# Nanobody mutations at the surface of a Hyphomicrobiales helix-turn-helix regulator

The target was a helix-turn-helix transcriptional regulator from Hyphomicrobiales.

Target sequence: MINGPQLRSARAWLNLSQDQVAEITGVAKRTIARIEAEATVPHERTLRDIQAALEALGVEFIVEGGVGTGIRIVKNPDR

Starting nanobody, numbered sequentially along the chain: QVQLVESGGGLVQAGGSLRLSCTASGYLLRGYTVAWYRQAPGKERELVAAIDTGGSTDYADSVKGRFTISRDNTKNTVSLQMDSLKPEDTAVYYCNAELKKQKGYSSINFWGQGTQVTVSS

Here is the predicted structure of the unmutated complex.
């Protein structure tokens, strides 16, 4: 499952606020913030919902040996 | 590409009714302002109705009193009930979902491929 650093990295790459992520995932902003800070142990369903919402926006989450190690963006960046 | 799905379009006689539905595959619409637009041949796409995340609605003057936009977050749908249809309502109707804008952050929106509504006299 995705981890706090992966969530924070994906959100930053997409240039979304924690409020915006909360809205698209249905997860409270406080929970998003706590996950990113690794201050909570989220339910697996919560992480799946977040992952699915961000994958729909073009994020690929990289997991190696059961550990989240990175992200990849398949959207055309605005540069 | 396009990830919104419209349904409910078709052919109807003037004075009739249709109900359009919009849903998103793999997304929750609850976080998006959802709007219906329409485009007749040779014309610009125009706003028909919108409903924000809090349920507040807005309508084009030409459809007020005849069309009703609603959302059901438990079914992940936004619907447009179209009553008292007129031939001038004939158009392709598009669903648009826009993430609430926040200054300094990305603007994200999605469009459906459209559904044809044809009102015969």
């Amino acid at each position: 499952m995705i981890n706090g650093p992966q969530l924070r990295s994906a959100r930053a790459w997409l240039n979304l606020s924690q409020d915006q992520v909360a809205e698209i995932t249905g997860v409270a902003k406080r929970t998003i913030a706590r996950i990113e800070a690794e201050a909570t142990v989220p339910h697996e369903r919560t992480l799946r919902d977040i992952q699915a919402a961000l994958e729909a926006l073009g994020v690929e989450f990289i997991v190696e040996g059961g550990v989240g190690t990175g992200i990849r963006i398949v959207k055309n960046p605005d540069r | 590409q396009v990830q919104l799905v419209e349904s409910g379009g078709g052919l109807v006689q003037a004075g009739g009714s249709l109900r359009l539905s919009c849903t998103a595959s793999g997304y929750l619409l609850r976080g998006y302002t959802v709007a219906w637009y329409r485009q007749a041949p040779g014309k610009e796409r125009e706003l028909v109705a919108a409903i924000d995340t809090g349920g507040s609605t807005d309508y084009a003057d030409s459809v007020k009193g005849r069309f009703t936009i609603s959302r059901d977050n438990t079914k992940n749908t936004v619907s447009l009930q179209m009553d008292s249809l007129k031939p001038e309502d004939t158009a392709v109707y598009y669903c648009n979902a826009e993430l609430k804008k926040q200054k300094g952050y990305s603007s994200i929106n999605f469009w459906g491929q459209g559904t044809q509504v044809t009102v015969s006299s």

Every structure and every effect on binding reported here came from computation rather than experiment.

## CDR3 and the target loop around Ser17

The mutation p.Gln102Ile replaced a CDR3 glutamine that hydrogen-bonded to target Ser17. This variant was predicted to bind far worse than the template, the best design so far and here the starting nanobody. No reliable pose emerged. Isoleucine cannot form side-chain hydrogen bonds, and its branch next to the backbone may also have constrained the loop.

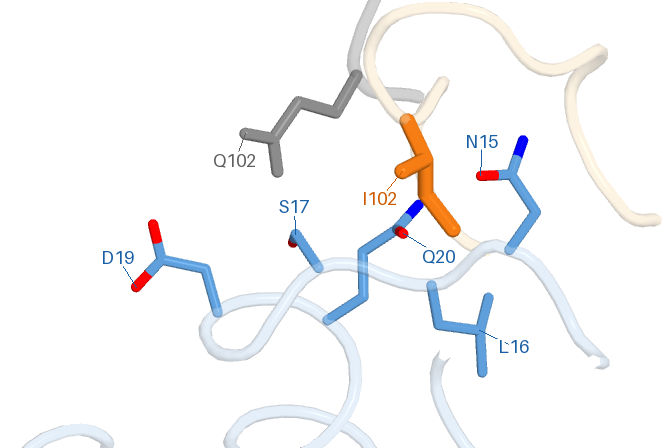
The p.Gln102Ile variant laid onto the template's pose near target Asn15, Ser17 and Gln20, with the old side chain gray, the new one orange and target residues blue. Dashes in these pictures mark polar contacts in a single prediction; a bond that most other predictions lack is treated as absent in the text.

In p.Leu99Ile/p.Gln102Ile, the same mutation was joined by a change to binder Leu99, which packed against target Gln20 and Ile24. Modelled binding moved sharply downward, again without a dependable pose. Since p.Gln102Ile had done as much alone, little could be learned about position 99.

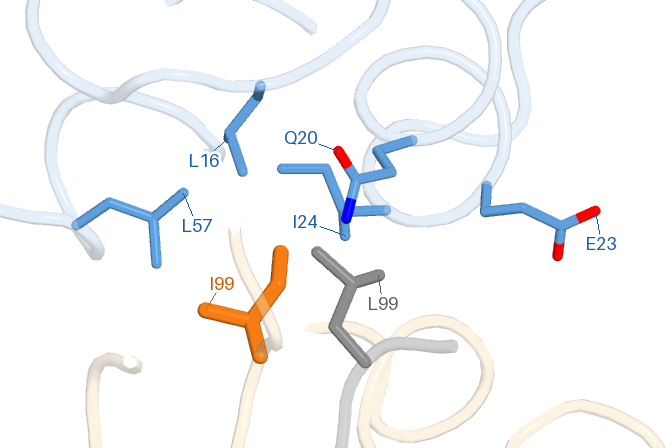
The p.Leu99Ile mutation beside target Leu16, Gln20, Ile24 and Leu57.

The pair p.Tyr32Ile/p.Gln102Leu removed a CDR1 ring resting on target Ile24, along with the glutamine bonded to target Ser17. Predicted binding deteriorated, and the nanobody could not be placed with confidence. Either the lost ring or the lost polar group could have been responsible.

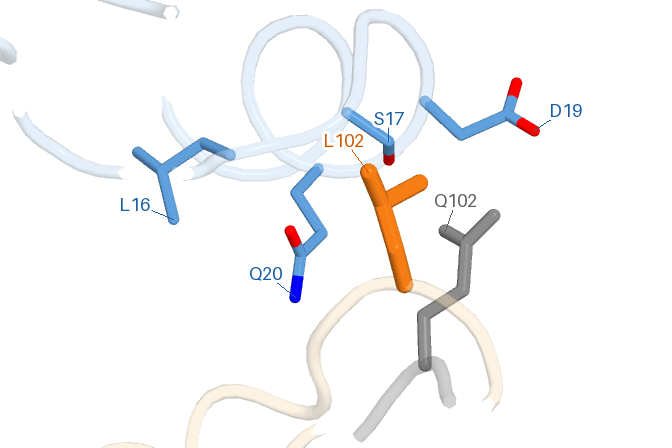
The p.Gln102Leu mutation, laid onto the template's pose, near target Leu16, Ser17 and Gln20.

## Positions 32, 101 and 102 and their target neighbours

Of the binder residues changed in p.Tyr32Phe/p.Asp58Asn/p.Lys101Arg, Tyr32 lay against target Ile24, while Asp58 in CDR2 and Lys101 in CDR3 had no stable partner. The net prediction was improved binding, and this variant became the template. Phe32 kept the contact with Ile24, and Asn58 remained uninvolved. Arg101 hydrogen-bonded to the backbone of target Leu14, packed against Leu16 and Pro77, and formed a salt bridge with Asp78.

The pose also shifted. Binder Gly26 and Leu28 gained backbone hydrogen bonds to target Ala53 and Ile24, respectively, and binder Tyr27 met Ala53. Binder Arg30 left target Gly26, and binder Leu99 left target Gln20 and Ile24. Arginine's broad guanidinium group plausibly helped, but the three mutations could not be credited separately.

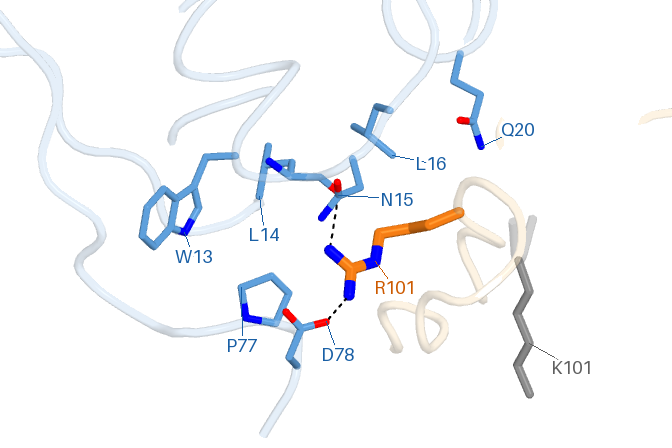
The p.Lys101Arg mutation, with the old binder laid onto the new pose, among target Leu14, Leu16, Pro77 and Asp78.

The mutation p.Gln102His altered a residue that now packed against target Asn15 and shared a backbone hydrogen bond with it. The variant was predicted to bind about as well as the template and was not adopted. His102 only grazed Asn15, so the contacts did not explain the tolerance. Like glutamine, however, histidine is polar and unbranched next to the backbone.

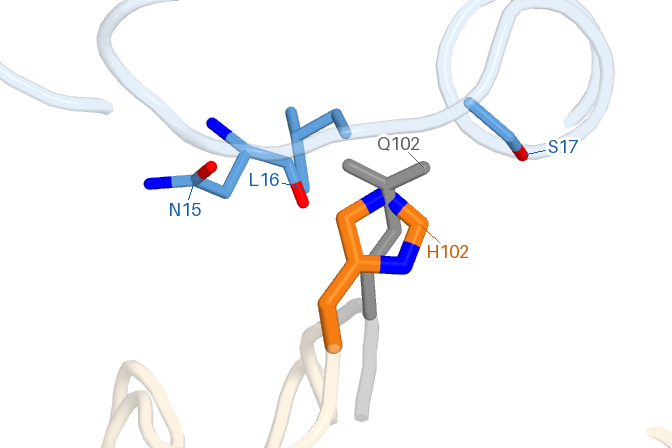
The p.Gln102His mutation beside target Asn15, Leu16 and Ser17.

With p.Arg101Leu, the binder gave up the side chain that reached target Leu14, Leu16, Pro77 and Asp78. Computed binding moved downward. Leu101 merely brushed target Leu14, Asn15 and Leu16, and binder Ile108 lost its packing on target Leu57. A shorter, uncharged residue could supply neither the hydrogen bond nor the salt bridge, which probably accounted for the decline.

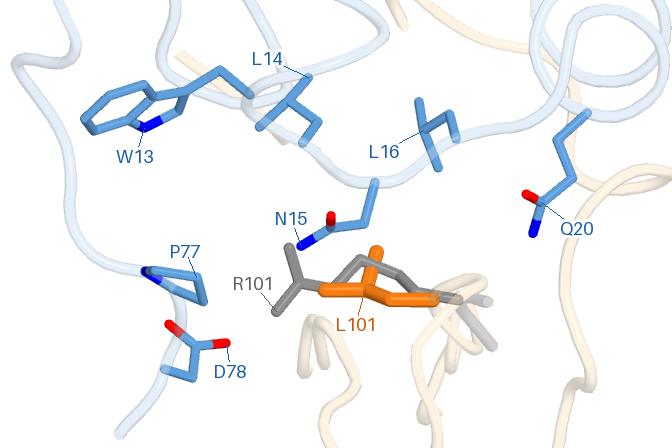
The p.Arg101Leu mutation near target Leu14, Leu16, Pro77 and Asp78.

The variant p.Phe32Met/p.Arg101Met put methionine in place of both the ring on target Ile24 and the arginine paired with target Asp78. Predicted binding deteriorated greatly, and no convincing pose was found. Methionine is long but neither aromatic nor charged, so it may have been an inadequate substitute at either site.

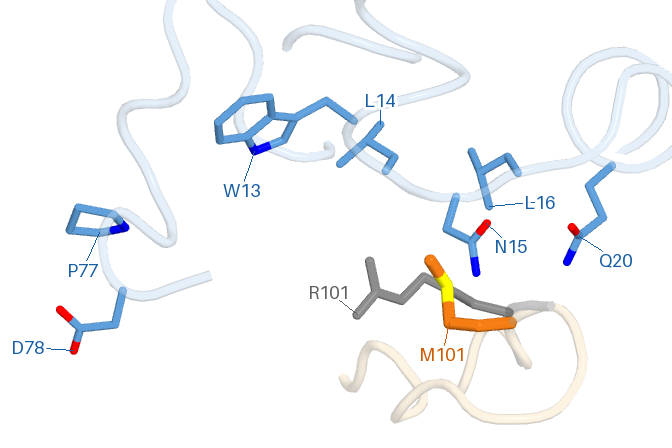
The p.Arg101Met mutation near target Leu14, Leu16 and Asp78.

## CDR1 and target residues 23 to 26 and 52 to 57

The mutation p.Leu28Tyr enlarged a residue that packed against target Ile24 and Thr25 and made a backbone hydrogen bond with Ile24. The computed result was poorer binding. Yet Tyr28 kept these contacts and added target Gly26, while binder Arg30 gained packing on target Glu23. The contacts did not explain the decline, although the larger, more polar ring may have fitted less well.

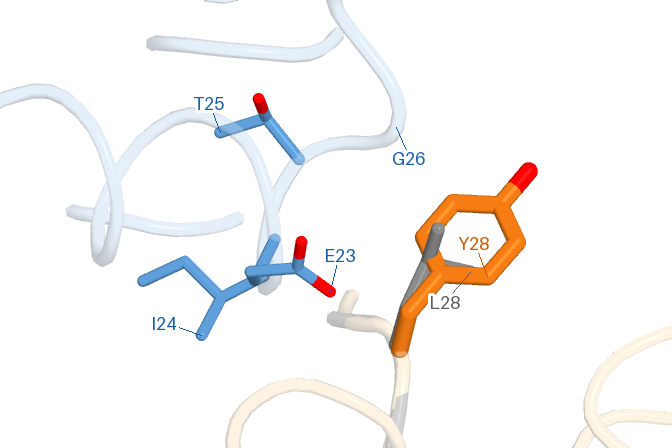
The p.Leu28Tyr mutation beside target Ile24, Thr25 and Gly26.

In p.Leu28Gly, the same side chain on target Ile24 and Thr25 was removed altogether. This variant was predicted to bind worse. Gly28 made no lasting contact, and the binder also lost the bond from its Gly26 to target Ala53, the salt bridge from Arg30 to target Glu23, and the packing of Phe32 on target Ile24. Binder Tyr27 gained target Ala52, and Arg30 settled against Glu23 and Ile24. The spread of these changes suggested that leucine held CDR1 in position.

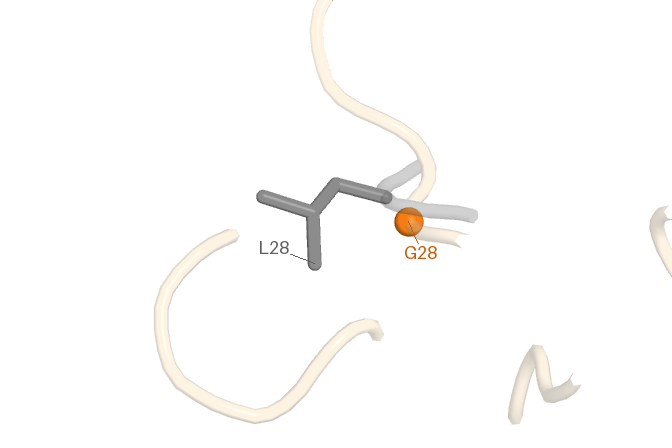
The p.Leu28Gly mutation, with the old binder laid onto the new pose and no target residue near enough to draw.

The pair p.Gly26Val/p.Arg101Leu changed the binder glycine whose backbone bonded to target Ala53, together with the arginine bridging to target Asp78. In the model, binding moved downward. Val26 packed against target Ala52 in place of the hydrogen bond, and Leu101 only skimmed target Leu14 and Leu16. Binder Tyr27 lost target Ala53, and binder Ile108 lost target Pro77. Because p.Arg101Leu was unfavorable alone, the valine's share was unclear.

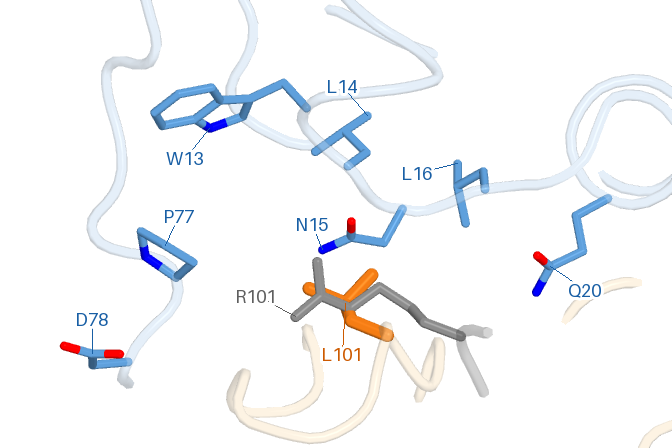
The p.Arg101Leu mutation of this pair, near target Leu14, Leu16, Pro77 and Asp78.

## The target surface formed by Leu16, Ile24 and Leu57

The mutation p.Phe110Leu shrank a CDR3 residue that lay against target Leu57. Predicted binding improved, and Leu110 was carried forward in the new template. It touched target Ala56 and Leu57 only lightly, but binder Phe32 now reached Leu57, while binder Ile108 ceased to pack there. The smaller side chain may have left room for Phe32 to cover two hydrophobic target residues, Ile24 and Leu57.

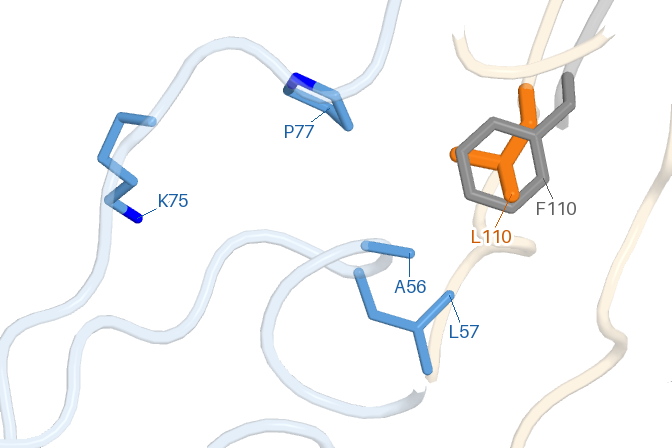
The p.Phe110Leu mutation near target Ala56, Leu57 and Pro77.

The variant p.Leu28Asp/p.Ile108Leu/p.Asn109Gln altered the leucine on target Ile24 and Thr25 and two marginal CDR3 residues: Ile108, near target Leu14, Leu57 and Pro77, and Asn109, near Pro77 and Asp78. The overall prediction was much poorer binding. In a shifted pose, Asp28 kept its backbone bond but lost its packing, Leu108 lay on target Leu57, and Gln109 had no steady partner.

Binder Tyr27 and Leu99 gained packing on target Ile24, and Tyr27 bonded to the backbone of target Ala53. However, binder Gly26 lost its own bond to Ala53, and binder Arg30 lost its hydrogen bond and salt bridge to target Glu23. A carboxylate beside a hydrophobic patch and an acidic residue was a plausible cause, although it was not tested alone.

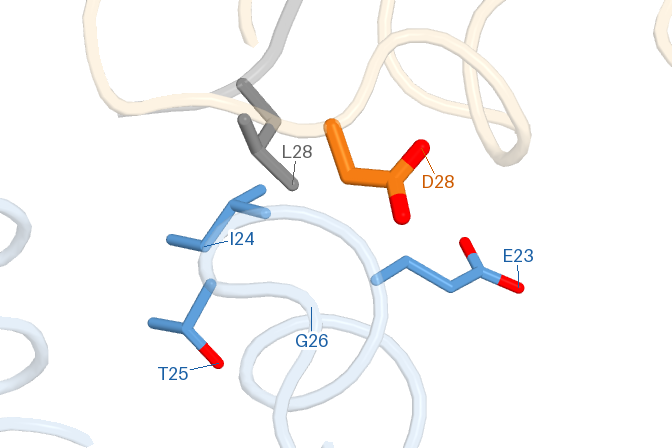
The p.Leu28Asp mutation beside target Glu23, Ile24 and Thr25.

The mutation p.Gln102Ile was then made in this template, where the glutamine packed against target Asn15 and bonded to its backbone. The variant was predicted to bind far worse and yielded no trustworthy pose. The same response in two backgrounds suggested that this part of the loop disfavored a branched, nonpolar residue.

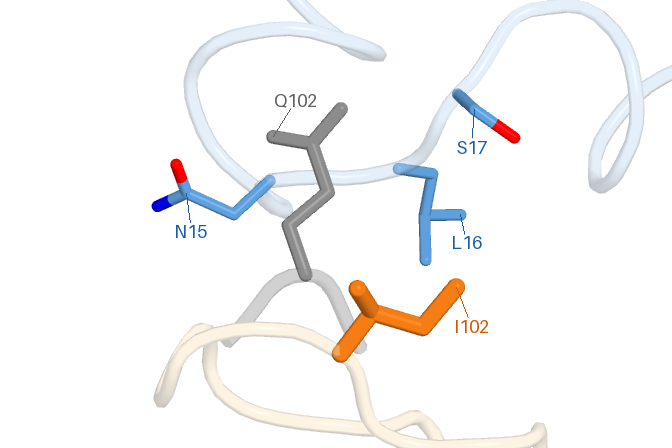
The p.Gln102Ile variant laid onto the template's pose near target Asn15, Leu16 and Ser17.

In p.Tyr27Trp/p.Phe32Arg/p.Asn109Ser, the replaced binder residues were Tyr27 on target Ala53 and Ala56, Phe32 on target Ile24 and Leu57, and Asn109 at the fringe of target Pro77 and Asp78. Modelled binding moved steeply downward, and the pose was uncertain. Placing a charge between two aliphatic side chains was probably costly, though the bulkier tryptophan or the serine could also have contributed.

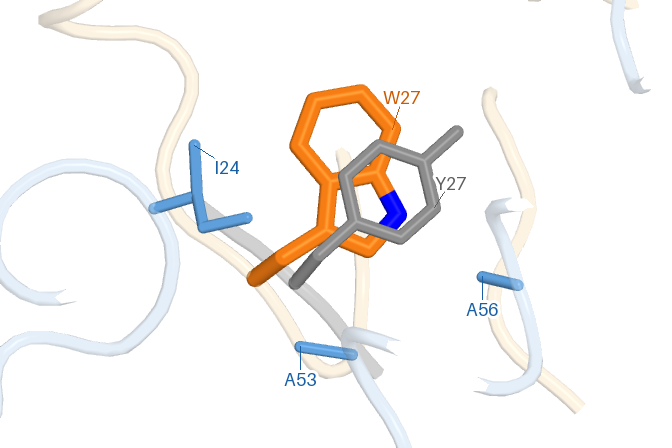
The p.Tyr27Trp mutation near target Ile24, Ala53 and Ala56.

The variant p.Tyr27Asn/p.Gly31Phe/p.Leu99Lys changed the tyrosine on the same two target alanines, a glycine just touching target Glu23 and Ile24, and a leucine now packed against target Leu16 and Leu57. Computed binding deteriorated severely, with no credible placement of the nanobody. Lost aromatic packing, crowding at position 31 and a charge among leucines were all possible reasons.

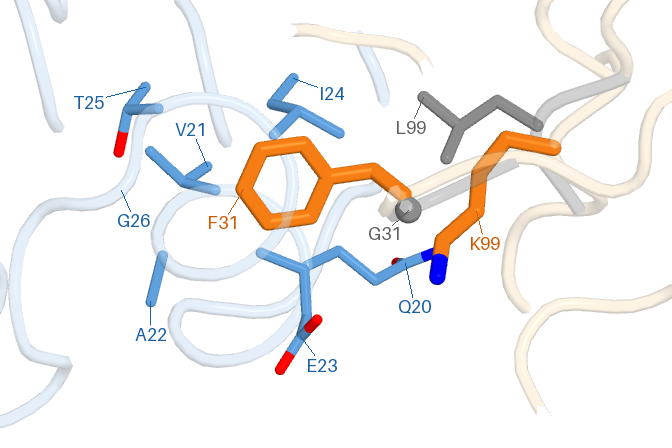
The p.Leu99Lys and p.Gly31Phe mutations, laid onto the template's pose, near target Gln20, Glu23, Ile24 and Thr25.

## CDR3 at target Gln20 and the neighbouring CDR1 contacts

The pair p.Leu99Ile/p.Lys103Gly replaced the leucine on target Leu16 and Leu57 and a lysine with no stable target contact. The predicted outcome was improved binding, and both mutations entered the template. Ile99 packed against target Leu16 and Gln20, while Gly103 remained uninvolved. Binder Gln102 gained packing on target Ser17 and a hydrogen bond to Gln20. Binder Arg101 came to rest on target Asn15, giving up its bond to Leu14 and its packing on Leu16. Isoleucine's shape, glycine's conformational freedom or both may have let CDR3 settle more closely.

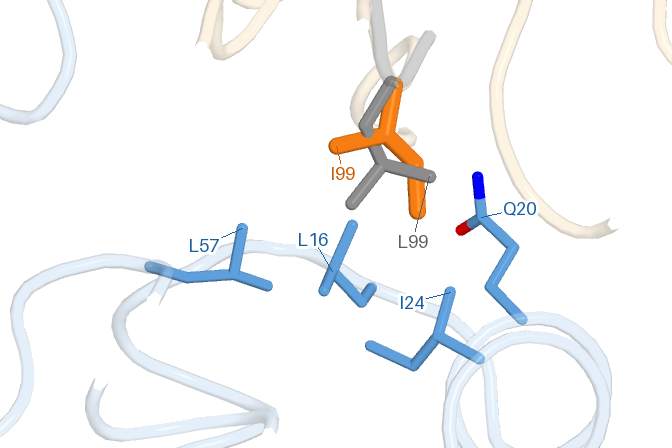
The p.Leu99Ile mutation among target Leu16, Gln20, Ile24 and Leu57.

The variant p.Leu28Val/p.Lys100Glu/p.Tyr105Phe changed the leucine on target Ile24 and Thr25, a lysine with a backbone hydrogen bond to target Gln20, and a tyrosine resting on target Asn15. It was predicted to bind far worse, and no pose could be assigned reliably. Shorter reach at position 28, a reversed charge at 100 or the missing hydroxyl at 105 might each have mattered.

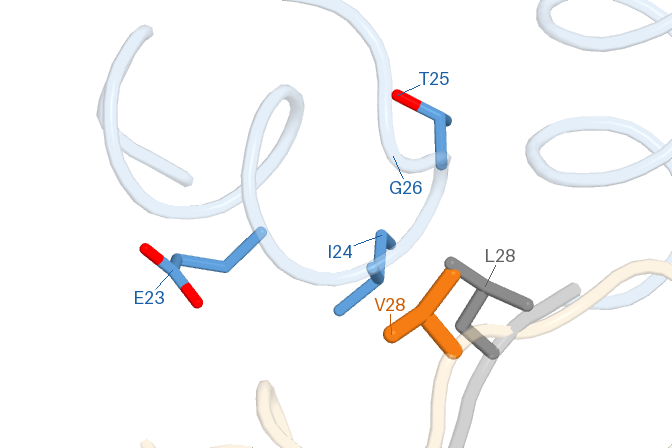
The p.Leu28Val mutation beside target Glu23, Ile24 and Thr25.

In p.Gly26Arg/p.Phe32Trp, larger residues replaced the binder glycine bonded to target Ala53 and the phenylalanine spanning target Ile24 and Leu57. Binding moved far downward in the model. Arg26 lay against target Ala56 without the backbone bond, and Trp32 retained only Ile24. Binder Gln3 and Tyr27 gained hydrogen bonds to the target backbone at Ala56 and Ala53, respectively, and Tyr27 also met Ile24. The added bulk at one or both sites probably displaced CDR1 from its closer fit.

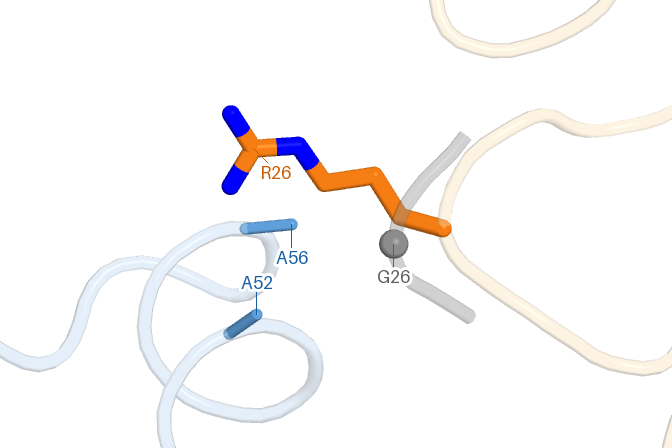
The p.Gly26Arg mutation near target Ala52 and Ala56.

The pair p.Gln102Thr/p.Ile108Asn replaced a glutamine that by now packed along target Asn15, Leu16 and Ser17 and hydrogen-bonded to Asn15 and Gln20, plus an isoleucine in slight contact with target Leu14 and Leu57. Predicted binding deteriorated sharply, leaving no dependable pose. Threonine is polar but shares isoleucine's branching next to the backbone, which may have been the difficulty; an amide near two leucines could also have been unfavorable.

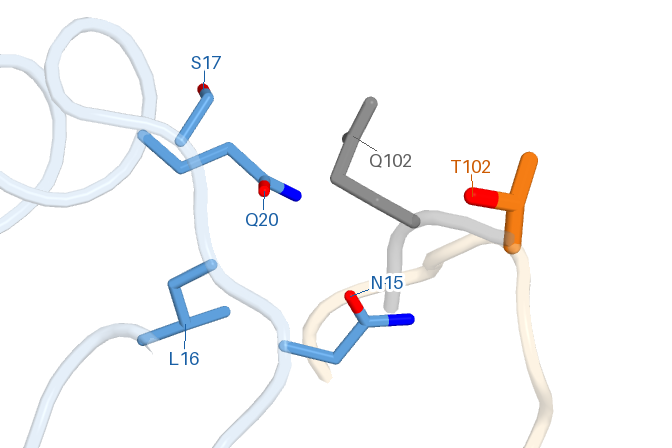
The p.Gln102Thr mutation beside target Asn15, Leu16, Ser17 and Gln20.

## What the predictions favored at this interface

The best design carried p.Tyr32Phe/p.Asp58Asn/p.Leu99Ile/p.Lys101Arg/p.Lys103Gly/p.Phe110Leu. It was predicted to bind far better than the starting nanobody, with a confidently modelled interface.

Final sequence: QVQLVESGGGLVQAGGSLRLSCTASGYLLRGFTVAWYRQAPGKERELVAAIDTGGSTNYADSVKGRFTISRDNTKNTVSLQMDSLKPEDTAVYYCNAEIKRQGGYSSINLWGQGTQVTVSS

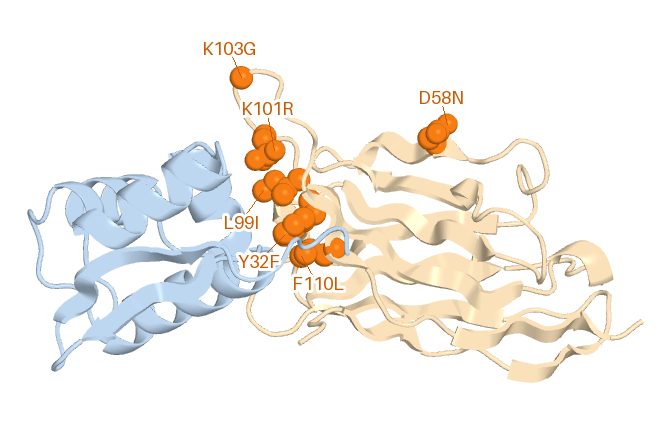
The whole final complex, with the target pale blue, the binder pale orange and the side chains that differ from the start as orange spheres.

The predictions favored moderately sized hydrophobic residues over target Leu16, Ile24, Thr25 and Leu57. The binder supplied Leu28 on Ile24 and Thr25, Phe32 across Ile24 and Leu57, Ile99 on Leu16 and Gln20, and Leu110 on Leu57. Single mutations supported leucine over tyrosine or glycine at position 28, and over phenylalanine at 110. The preferences at 32 and 99 rested on combined changes.

Around this patch, the favored CDR1 made backbone hydrogen bonds from its Gly26 to target Ala53 and from Leu28 to target Ile24. It laid Tyr27 over target Ala53 and Ala56 and paired Arg30 with target Glu23.

Along target Asn15 to Gln20, the predictions favored long polar side chains. Binder Gln102 ran beside the target loop and bonded to Asn15 and Gln20, and histidine had been a tolerated alternative in an earlier template. Arginine was preferred to leucine at binder position 101, although its only steady partner in the final model was Asn15. Binder Tyr105 also lay on Asn15, and Lys100 kept its backbone bond to Gln20.

The clearest things to avoid were isoleucine at binder position 102, leucine at 101, and much more or much less bulk at 28. Charges at 28, 32 or 99, and any side chain at 26, appeared only in combined variants with poorer predicted binding, so these warnings were less certain. Added contacts did not by themselves improve the predictions, which appeared to favor side chains that let both loops lie close to the target.